How does a binder grip a helix that offers so little to hold? The site on this target, an anti-sigma-factor antagonist from Sphaerotilaceae, is largely a helical face of alanines, glycines and leucines, with a charged arginine and glutamate toward one end. Our binder, a nanobody, must cover that shallow, water-avoiding surface while accommodating the polar groups around it.

The target sequence: MSHVFDLPGELTIFSAAETRTALLAWLGGLPAEPEQPIELDAGQVLDIDGAGVQLLCAFSALMSRQDRAWRLVSPGDTLIQRCRTAGLSAWIDRHAGPAGTEALS

The starting nanobody: QVQLQESGGGLVQAGGSLRLSCVASGRIFSTDIMVWFRQAPGKERKFVAAIQEDVDTEAESVKGRFTISRDNAKNTVHLQMNSLKPEDTAVYYCHSLTEDLEDGYWGKGTQVTVSS

Predicted starting complex, target first:
Amino acid sequence: MSHVFDLPGELTIFSAAETRTALLAWLGGLPAEPEQPIELDAGQVLDIDGAGVQLLCAFSALMSRQDRAWRLVSPGDTLIQRCRTAGLSAWIDRHAGPAGTEALS
Amino acid sequence: QVQLQESGGGLVQAGGSLRLSCVASGRIFSTDIMVWFRQAPGKERKFVAAIQEDVDTEAESVKGRFTISRDNAKNTVHLQMNSLKPEDTAVYYCHSLTEDLEDGYWGKGTQVTVSS
Repeated sequence: MSHVFDLPGELTIFSAAETRTALLAWLGGLPAEPEQPIELDAGQVLDIDGAGVQLLCAFSALMSRQDRAWRLVSPGDTLIQRCRTAGLSAWIDRHAGPAGTEALS
Repeated sequence: QVQLQESGGGLVQAGGSLRLSCVASGRIFSTDIMVWFRQAPGKERKFVAAIQEDVDTEAESVKGRFTISRDNAKNTVHLQMNSLKPEDTAVYYCHSLTEDLEDGYWGKGTQVTVSS
């Protein structure tokens, strides 16, 4: 059983701070020894800008510092294209790979 | 160490309001995330609302009905619960955690029961 956080439809400068606060609060409530990886469900993300990309990168860095496995699930074309434009093609492939690769075109 | 004590729970009719308080007995920084969780019988603990500095957010199921706020001078966090529904019945827990998630503290919880 995985731990899933649903990313909002808007992941932009206007929503990133609230999303970050909700995400950190949610992480703090997880069981002390989770057996399953954390999943960020990006299936509803319709709009993302540089602040949204920065949020995802900061989350990734936090997980790495805490040695916690995680995946980006169901990223749509908009999110993938924003990451690619930001020079993060390898990053998006790595984190969306095993669970989300079928969404790439 | 930080100790958290919730208060303000009780029995209320559907459509009513309650105001929960959480008092911390240790140092809380504005960068710490203060969170309300709730746990209904037989269910997992679920996120309700969080506040960090001047940024607050609420779960979609309570947005527009619940409002989180903090009073740093009194080391207190509040949850204003309006338009209560029977599905809001749960034990409500206050949680304090540092931004790096290295330290976290839980209160004992306060029961909220909403009768139809």

Every structure and every change in binding here is computed by a model, and none is measured. Residues are numbered sequentially along each chain, not by an antibody scheme. Mutations are always in the nanobody, and each design is made from and compared with the current lead, initially the starting sequence.

Do I33->N, A50->V and D56->N damage binding? I33, in CDR1, rests on the target's L24 and A25. In CDR2, A50 grazes target T21 and A25, and D56 grazes E18.

Result: They do; predicted binding suffers greatly. No reliable bound arrangement emerges. A polar amide is plausibly a poor cover for leucine and alanine, but any of the three mutations could be responsible.

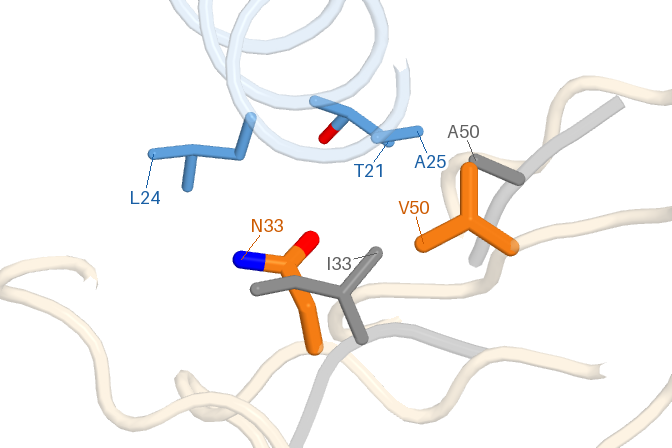
I33->N and A50->V near target T21, L24 and A25, with old side chains gray, new ones orange and target residues blue. The close-ups each come from a single predicted structure, whose polar contacts are dashed; some don't hold up in repeat predictions, and the text doesn't count them.

What should we expect from I51->K with T57->L? Both lie in CDR2, where I51 has marginal contact with the target's T21, and T57 sits against T21 and A22.

Result: Predicted binding is much diminished. The model cannot place the nanobody with confidence. Lysine may disturb the loop's own packing, or leucine may be too long for this flat spot.

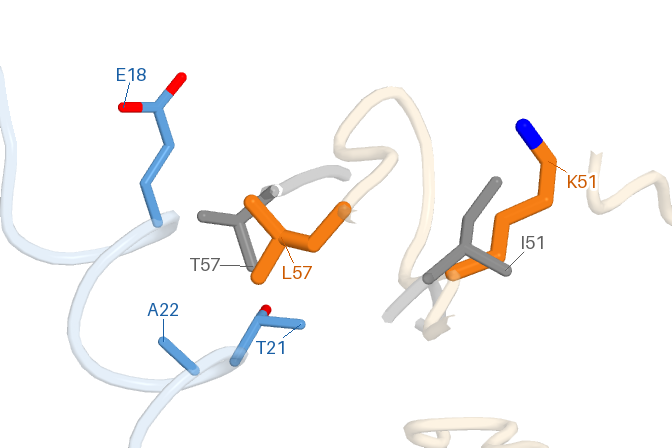
T57->L and I51->K beside target E18, T21 and A22.

Could I33->N, Q52->E and E102->V weaken the interaction? I33 covers target L24 and A25, Q52 in CDR2 hydrogen-bonds to R20, and E102 in CDR3 brushes Q66.

Result: Yes, they are predicted to weaken it severely. Glutamate beside arginine looks attractive, yet the complex becomes uncertain. Asparagine at 33 has now appeared in both this loss and the first, though never alone.

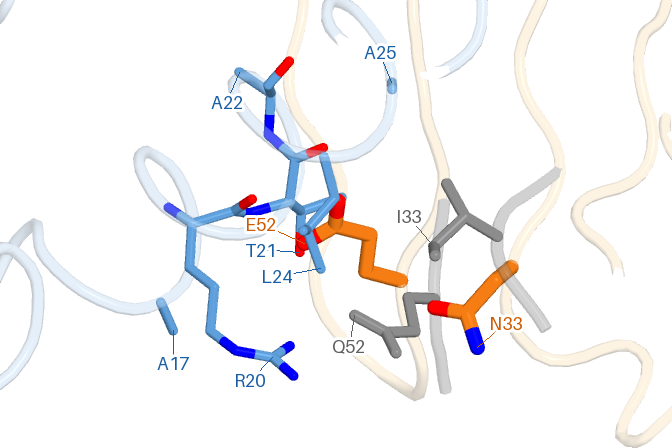
Q52->E and I33->N, overlaid on the lead's pose, with target R20, T21, L24 and A25.

Gain, loss or no change from L97->I? This CDR3 leucine lies against the target's G28.

Result: A predicted gain, and this design becomes the current lead. Isoleucine lies against the same glycine, so the contacts do not explain the improvement. Branching nearer the backbone may fit better or steady the loop.

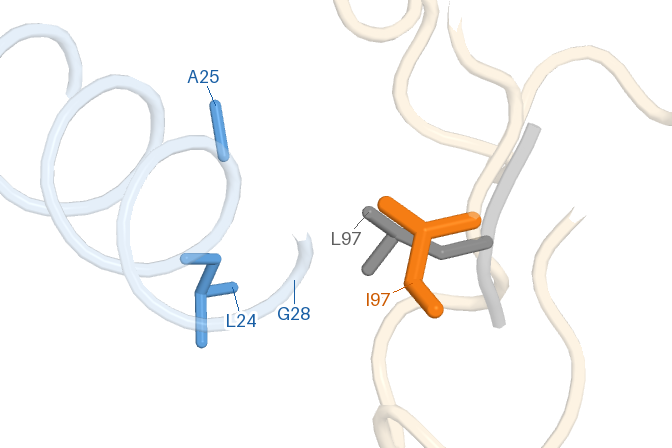
L97->I near target L24, A25 and G28.

Is a design with I51->L and E99->Y better, worse or the same? I51 only skims target T21, while E99 in CDR3 forms a salt bridge with R20.

Result: Far worse in the prediction, with no dependable binding geometry. Tyrosine cannot supply the negative charge that pairs with arginine. That is the likelier cause, although the mutation at 51 may contribute.

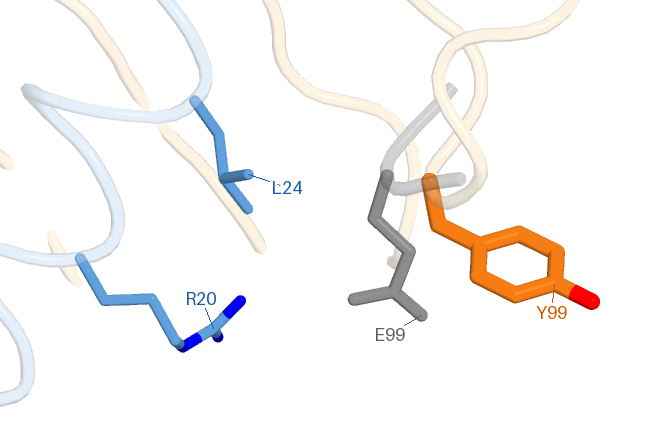
E99->Y beside target R20 and L24.

Do T57->I and L101->F harm binding? T57 meets the target's T21 and A22, and L101 in CDR3 leans on L27.

Result: They do; modelled binding drops steeply. The nanobody has no convincing placement. Both mutations add bulk where the surfaces already meet, so crowding at either is plausible.

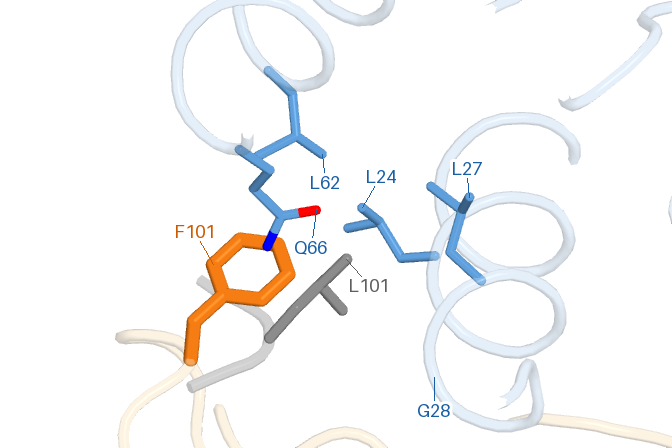
L101->F, overlaid on the lead's pose, near target L27, L62 and Q66.

What is the likely outcome of G104->Q? This CDR3 glycine has no consistent contact with the target.

Result: Predicted binding is much weaker. The glutamine just reaches target G28, which hardly accounts for such a loss. Glycine allows backbone angles that other residues resist, and the loop may depend on that freedom.

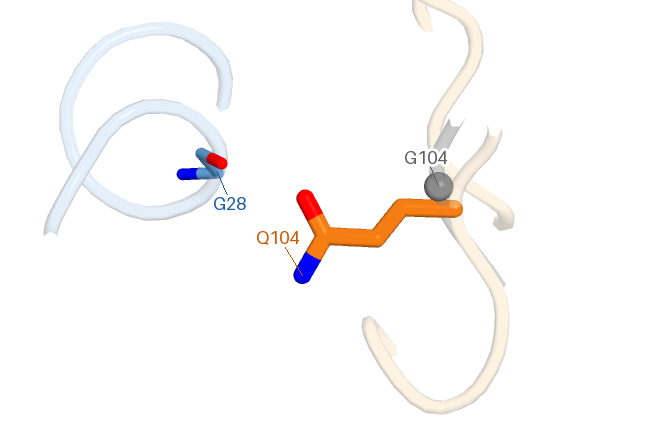
G104->Q near target G28.

Could V35->I weaken the interaction? V35, in CDR1, sits against the target's A25.

Result: Yes, a large loss is expected. One extra carbon leaves the model without a trustworthy complex. The fit over this alanine appears too close to accept a longer side chain.

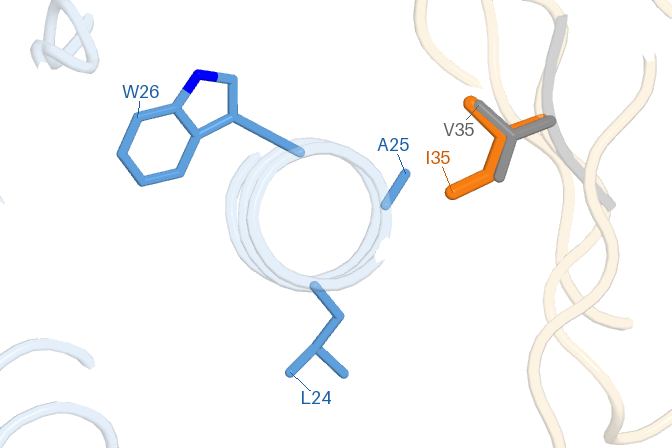
V35->I, overlaid on the lead's pose, with target L24, A25 and W26.

Gain, loss or no change from V35->S with I97->F? V35 contacts target A25, and I97 contacts G28.

Result: A heavy predicted loss, with the binding mode unresolved. Serine gives up nonpolar surface, while phenylalanine may be too large against the helix. Valine may be a narrow optimum at 35, but this pair cannot establish that.

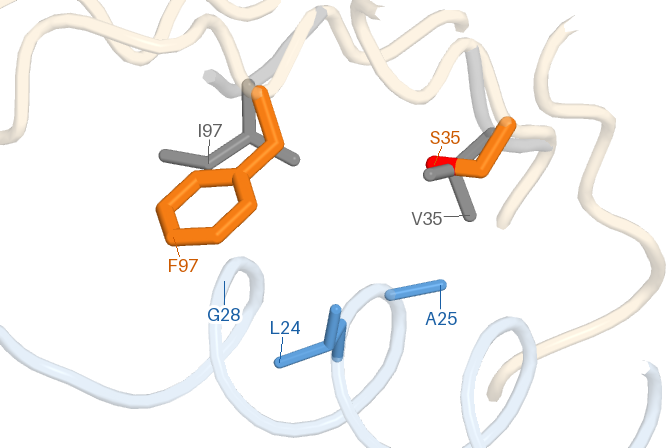
I97->F and V35->S, overlaid on the lead's pose, near target L24, A25 and G28.

Do I33->V and T57->V make the design better, worse or the same? I33 lies over target L24 and A25, and T57 over T21 and A22.

Result: Better, by prediction, and both valines enter the current lead. V33 keeps the old partners, while V57 meets target E18 and T21. The nanobody's Q52 now rests on T21 and hydrogen-bonds to it, and its H95 settles against G28. Trimming one side chain and swapping a hydroxyl for a methyl on the other may seat the helix more closely, though neither mutation can claim the credit alone.

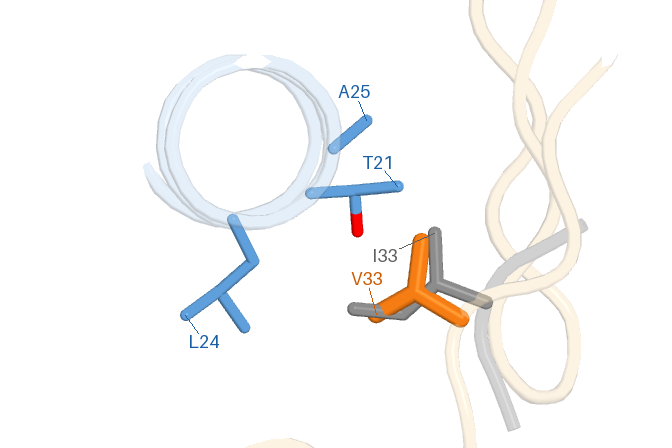
I33->V with target T21, L24 and A25.

Do D56->T, I97->H and D103->H impair binding? D56 grazes the target's E18, I97 now only brushes L24 and G28, and D103 in CDR3 makes no lasting contact.

Result: They don't; predicted binding improves, and all three pass into the current lead. H97 lies against target L24 and G28 and hydrogen-bonds to the backbone of L24, while the nanobody's V57 gains contact with A22. T56 stays peripheral and H103 stays clear of the target. Histidine's flat, polar ring seems suited to exposed backbone, but removing two negative charges, one near E18, could also help.

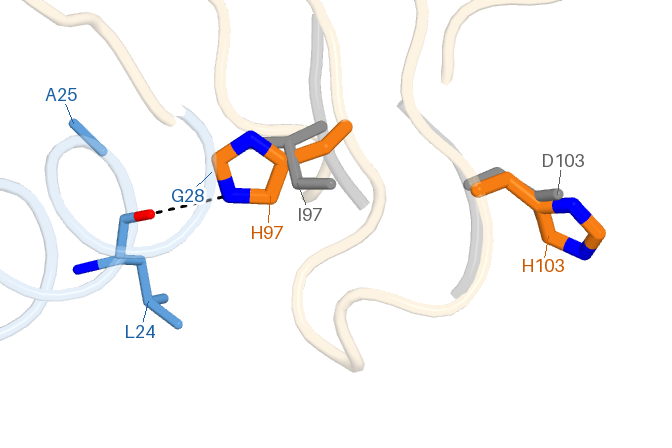
I97->H and D103->H, with target L24, A25 and G28.

What do we expect from V33->F with T56->Y? V33 covers target L24 and A25, and T56 is at the fringe of E18.

Result: Computed binding is about the same, so the lead stands. F33 extends to target T21, Y56 remains marginal, and the nanobody's E44 gains a hydrogen bond to the backbone of S2. However, its Q52 and E102 lose hydrogen bonds to target T21 and Q66 respectively, and V57 leaves E18. The gains and losses appear to cancel.

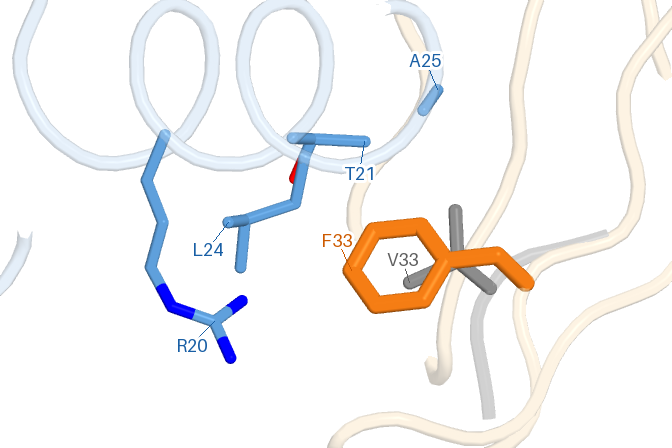
V33->F among target R20, T21, L24 and A25.

Could V33->W, D100->I and L101->Y weaken the interaction? V33 rests on target L24 and A25. In CDR3, the backbone of D100 hydrogen-bonds to Q66, and L101 nestles among L27, L62 and Q66.

Result: Yes, they are expected to weaken it drastically, and no credible pose is found. The large rings may not fit, or isoleucine may reshape the loop that reaches Q66.

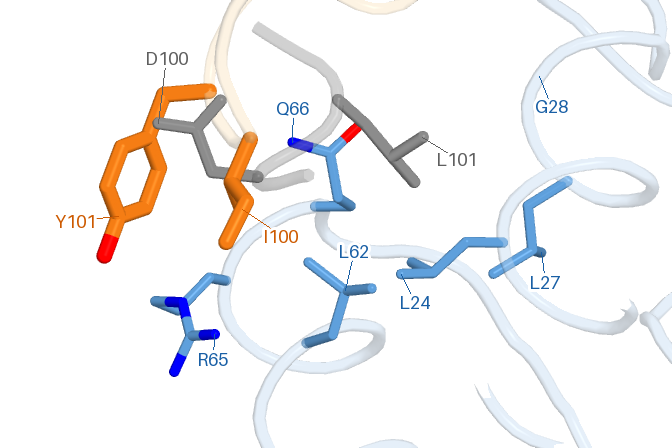
D100->I and L101->Y, overlaid on the lead's pose, near target L27, L62, R65 and Q66.

Gain, loss or no change from L101->R alone? The leucine touches the target's L27, L62 and Q66.

Result: A large computed loss. Arginine still lies against target L27 and hydrogen-bonds to its backbone and to Q66, and the nanobody's E99 gains packing with R20. But the L62 contact goes, E102 loses its hydrogen bond to Q66, and the new positive charge sits near target R68. Repulsion and poorer nonpolar packing probably outweigh the added bonds.

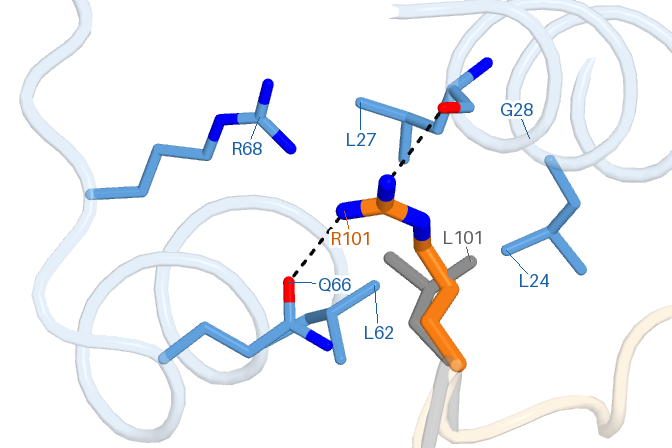
L101->R among target L27, L62, Q66 and R68.

Is T56->K better, worse or the same? The threonine makes only glancing contact with target E18.

Result: About the same in the model, and the mutation is not kept. Lysine is just as peripheral and forms no salt bridge. An opposite charge nearby seems to earn little without a close approach.

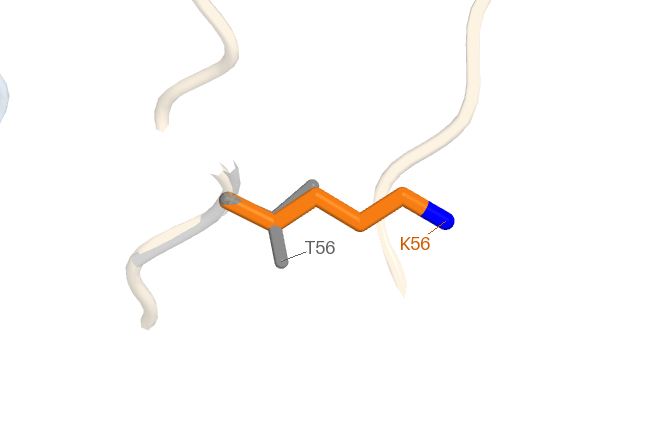
T56->K, with no target residue close enough to be drawn.

Does T31->S damage binding? This CDR1 threonine has no persistent partner on the target.

Result: It doesn't; predicted binding is stable, and the lead stays. Serine also makes no steady contact, so the missing methyl presumably matters little.

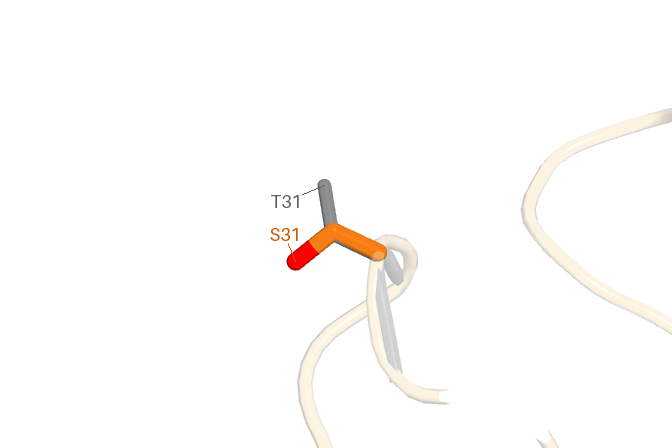
T31->S, with no target residue near enough to show.

What is the expected outcome of V33->A, V55->L and L101->R? V33 meets target L24 and A25, V55 in CDR2 meets A17 and E18, and L101 meets L27, L62 and Q66.

Result: Modelled binding is far poorer, without a well-defined complex. Arginine at 101 was costly by itself, so we learn little about the other two mutations.

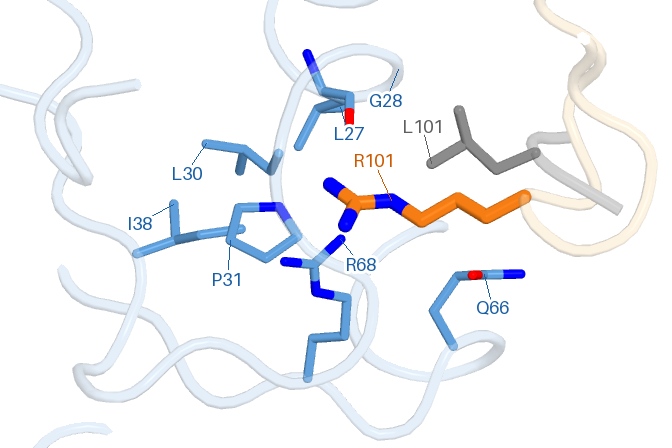
L101->R, overlaid on the lead's pose, near target L27, Q66 and R68.

Could V33->W, V57->T and H95->Q weaken the interaction? V33 sits on target L24 and A25, and V57 spans E18, T21 and A22. H95, in CDR3, rests on G28 and hydrogen-bonds to its backbone.

Result: Yes, the predicted loss is severe, and the placement is again uncertain. Tryptophan may crowd the helix, threonine undoes part of an earlier favorable pair, and glutamine may not reproduce the ring's fit. Their shares cannot be separated.

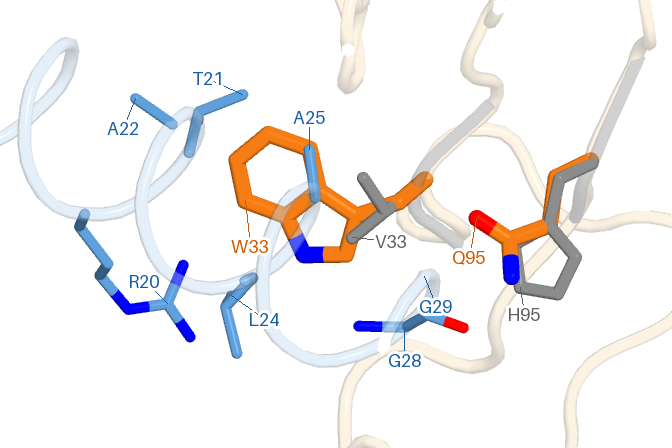
V33->W and H95->Q, overlaid on the lead's pose, near target L24, A25 and G28.

The best design overall carries I33->V, D56->T, T57->V, L97->H (by way of isoleucine) and D103->H. It is predicted to bind far better than the starting nanobody, with a confidently modelled interface.

Its sequence: QVQLQESGGGLVQAGGSLRLSCVASGRIFSTDVMVWFRQAPGKERKFVAAIQEDVTVEAESVKGRFTISRDNAKNTVHLQMNSLKPEDTAVYYCHSHTEDLEHGYWGKGTQVTVSS

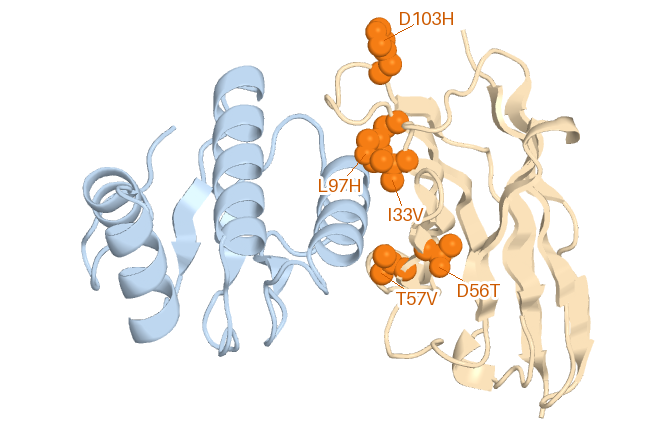
The final complex, target pale blue and nanobody pale orange, with side chains that differ from the start as orange spheres.

So what does this target want? The predictions favor compact nonpolar side chains along its helix: valines at nanobody positions 33 and 35 over L24 and A25, and at 55 and 57 over A17, E18, T21 and A22. The framework's F47 and F37 extend that cover over target A25 and G29, and leucine at 101 suits the patch formed by L27 and L62.

The favored polar groups have specific partners. The nanobody's H95 and H97 bond to the target backbone at G28 and L24, Q52 to R20 and T21, and E99 pairs with R20. E102 and the backbone of D100 hold target Q66. Several of these roles rest on modelled contacts rather than isolated mutations.

Positions 31 and 56 appear tolerant, and 33 accepts phenylalanine alongside tyrosine at 56, with no net benefit. The clearest predicted warnings are against lengthening V35, replacing G104 with glutamine, and putting a positive charge at 101 near the target's R68.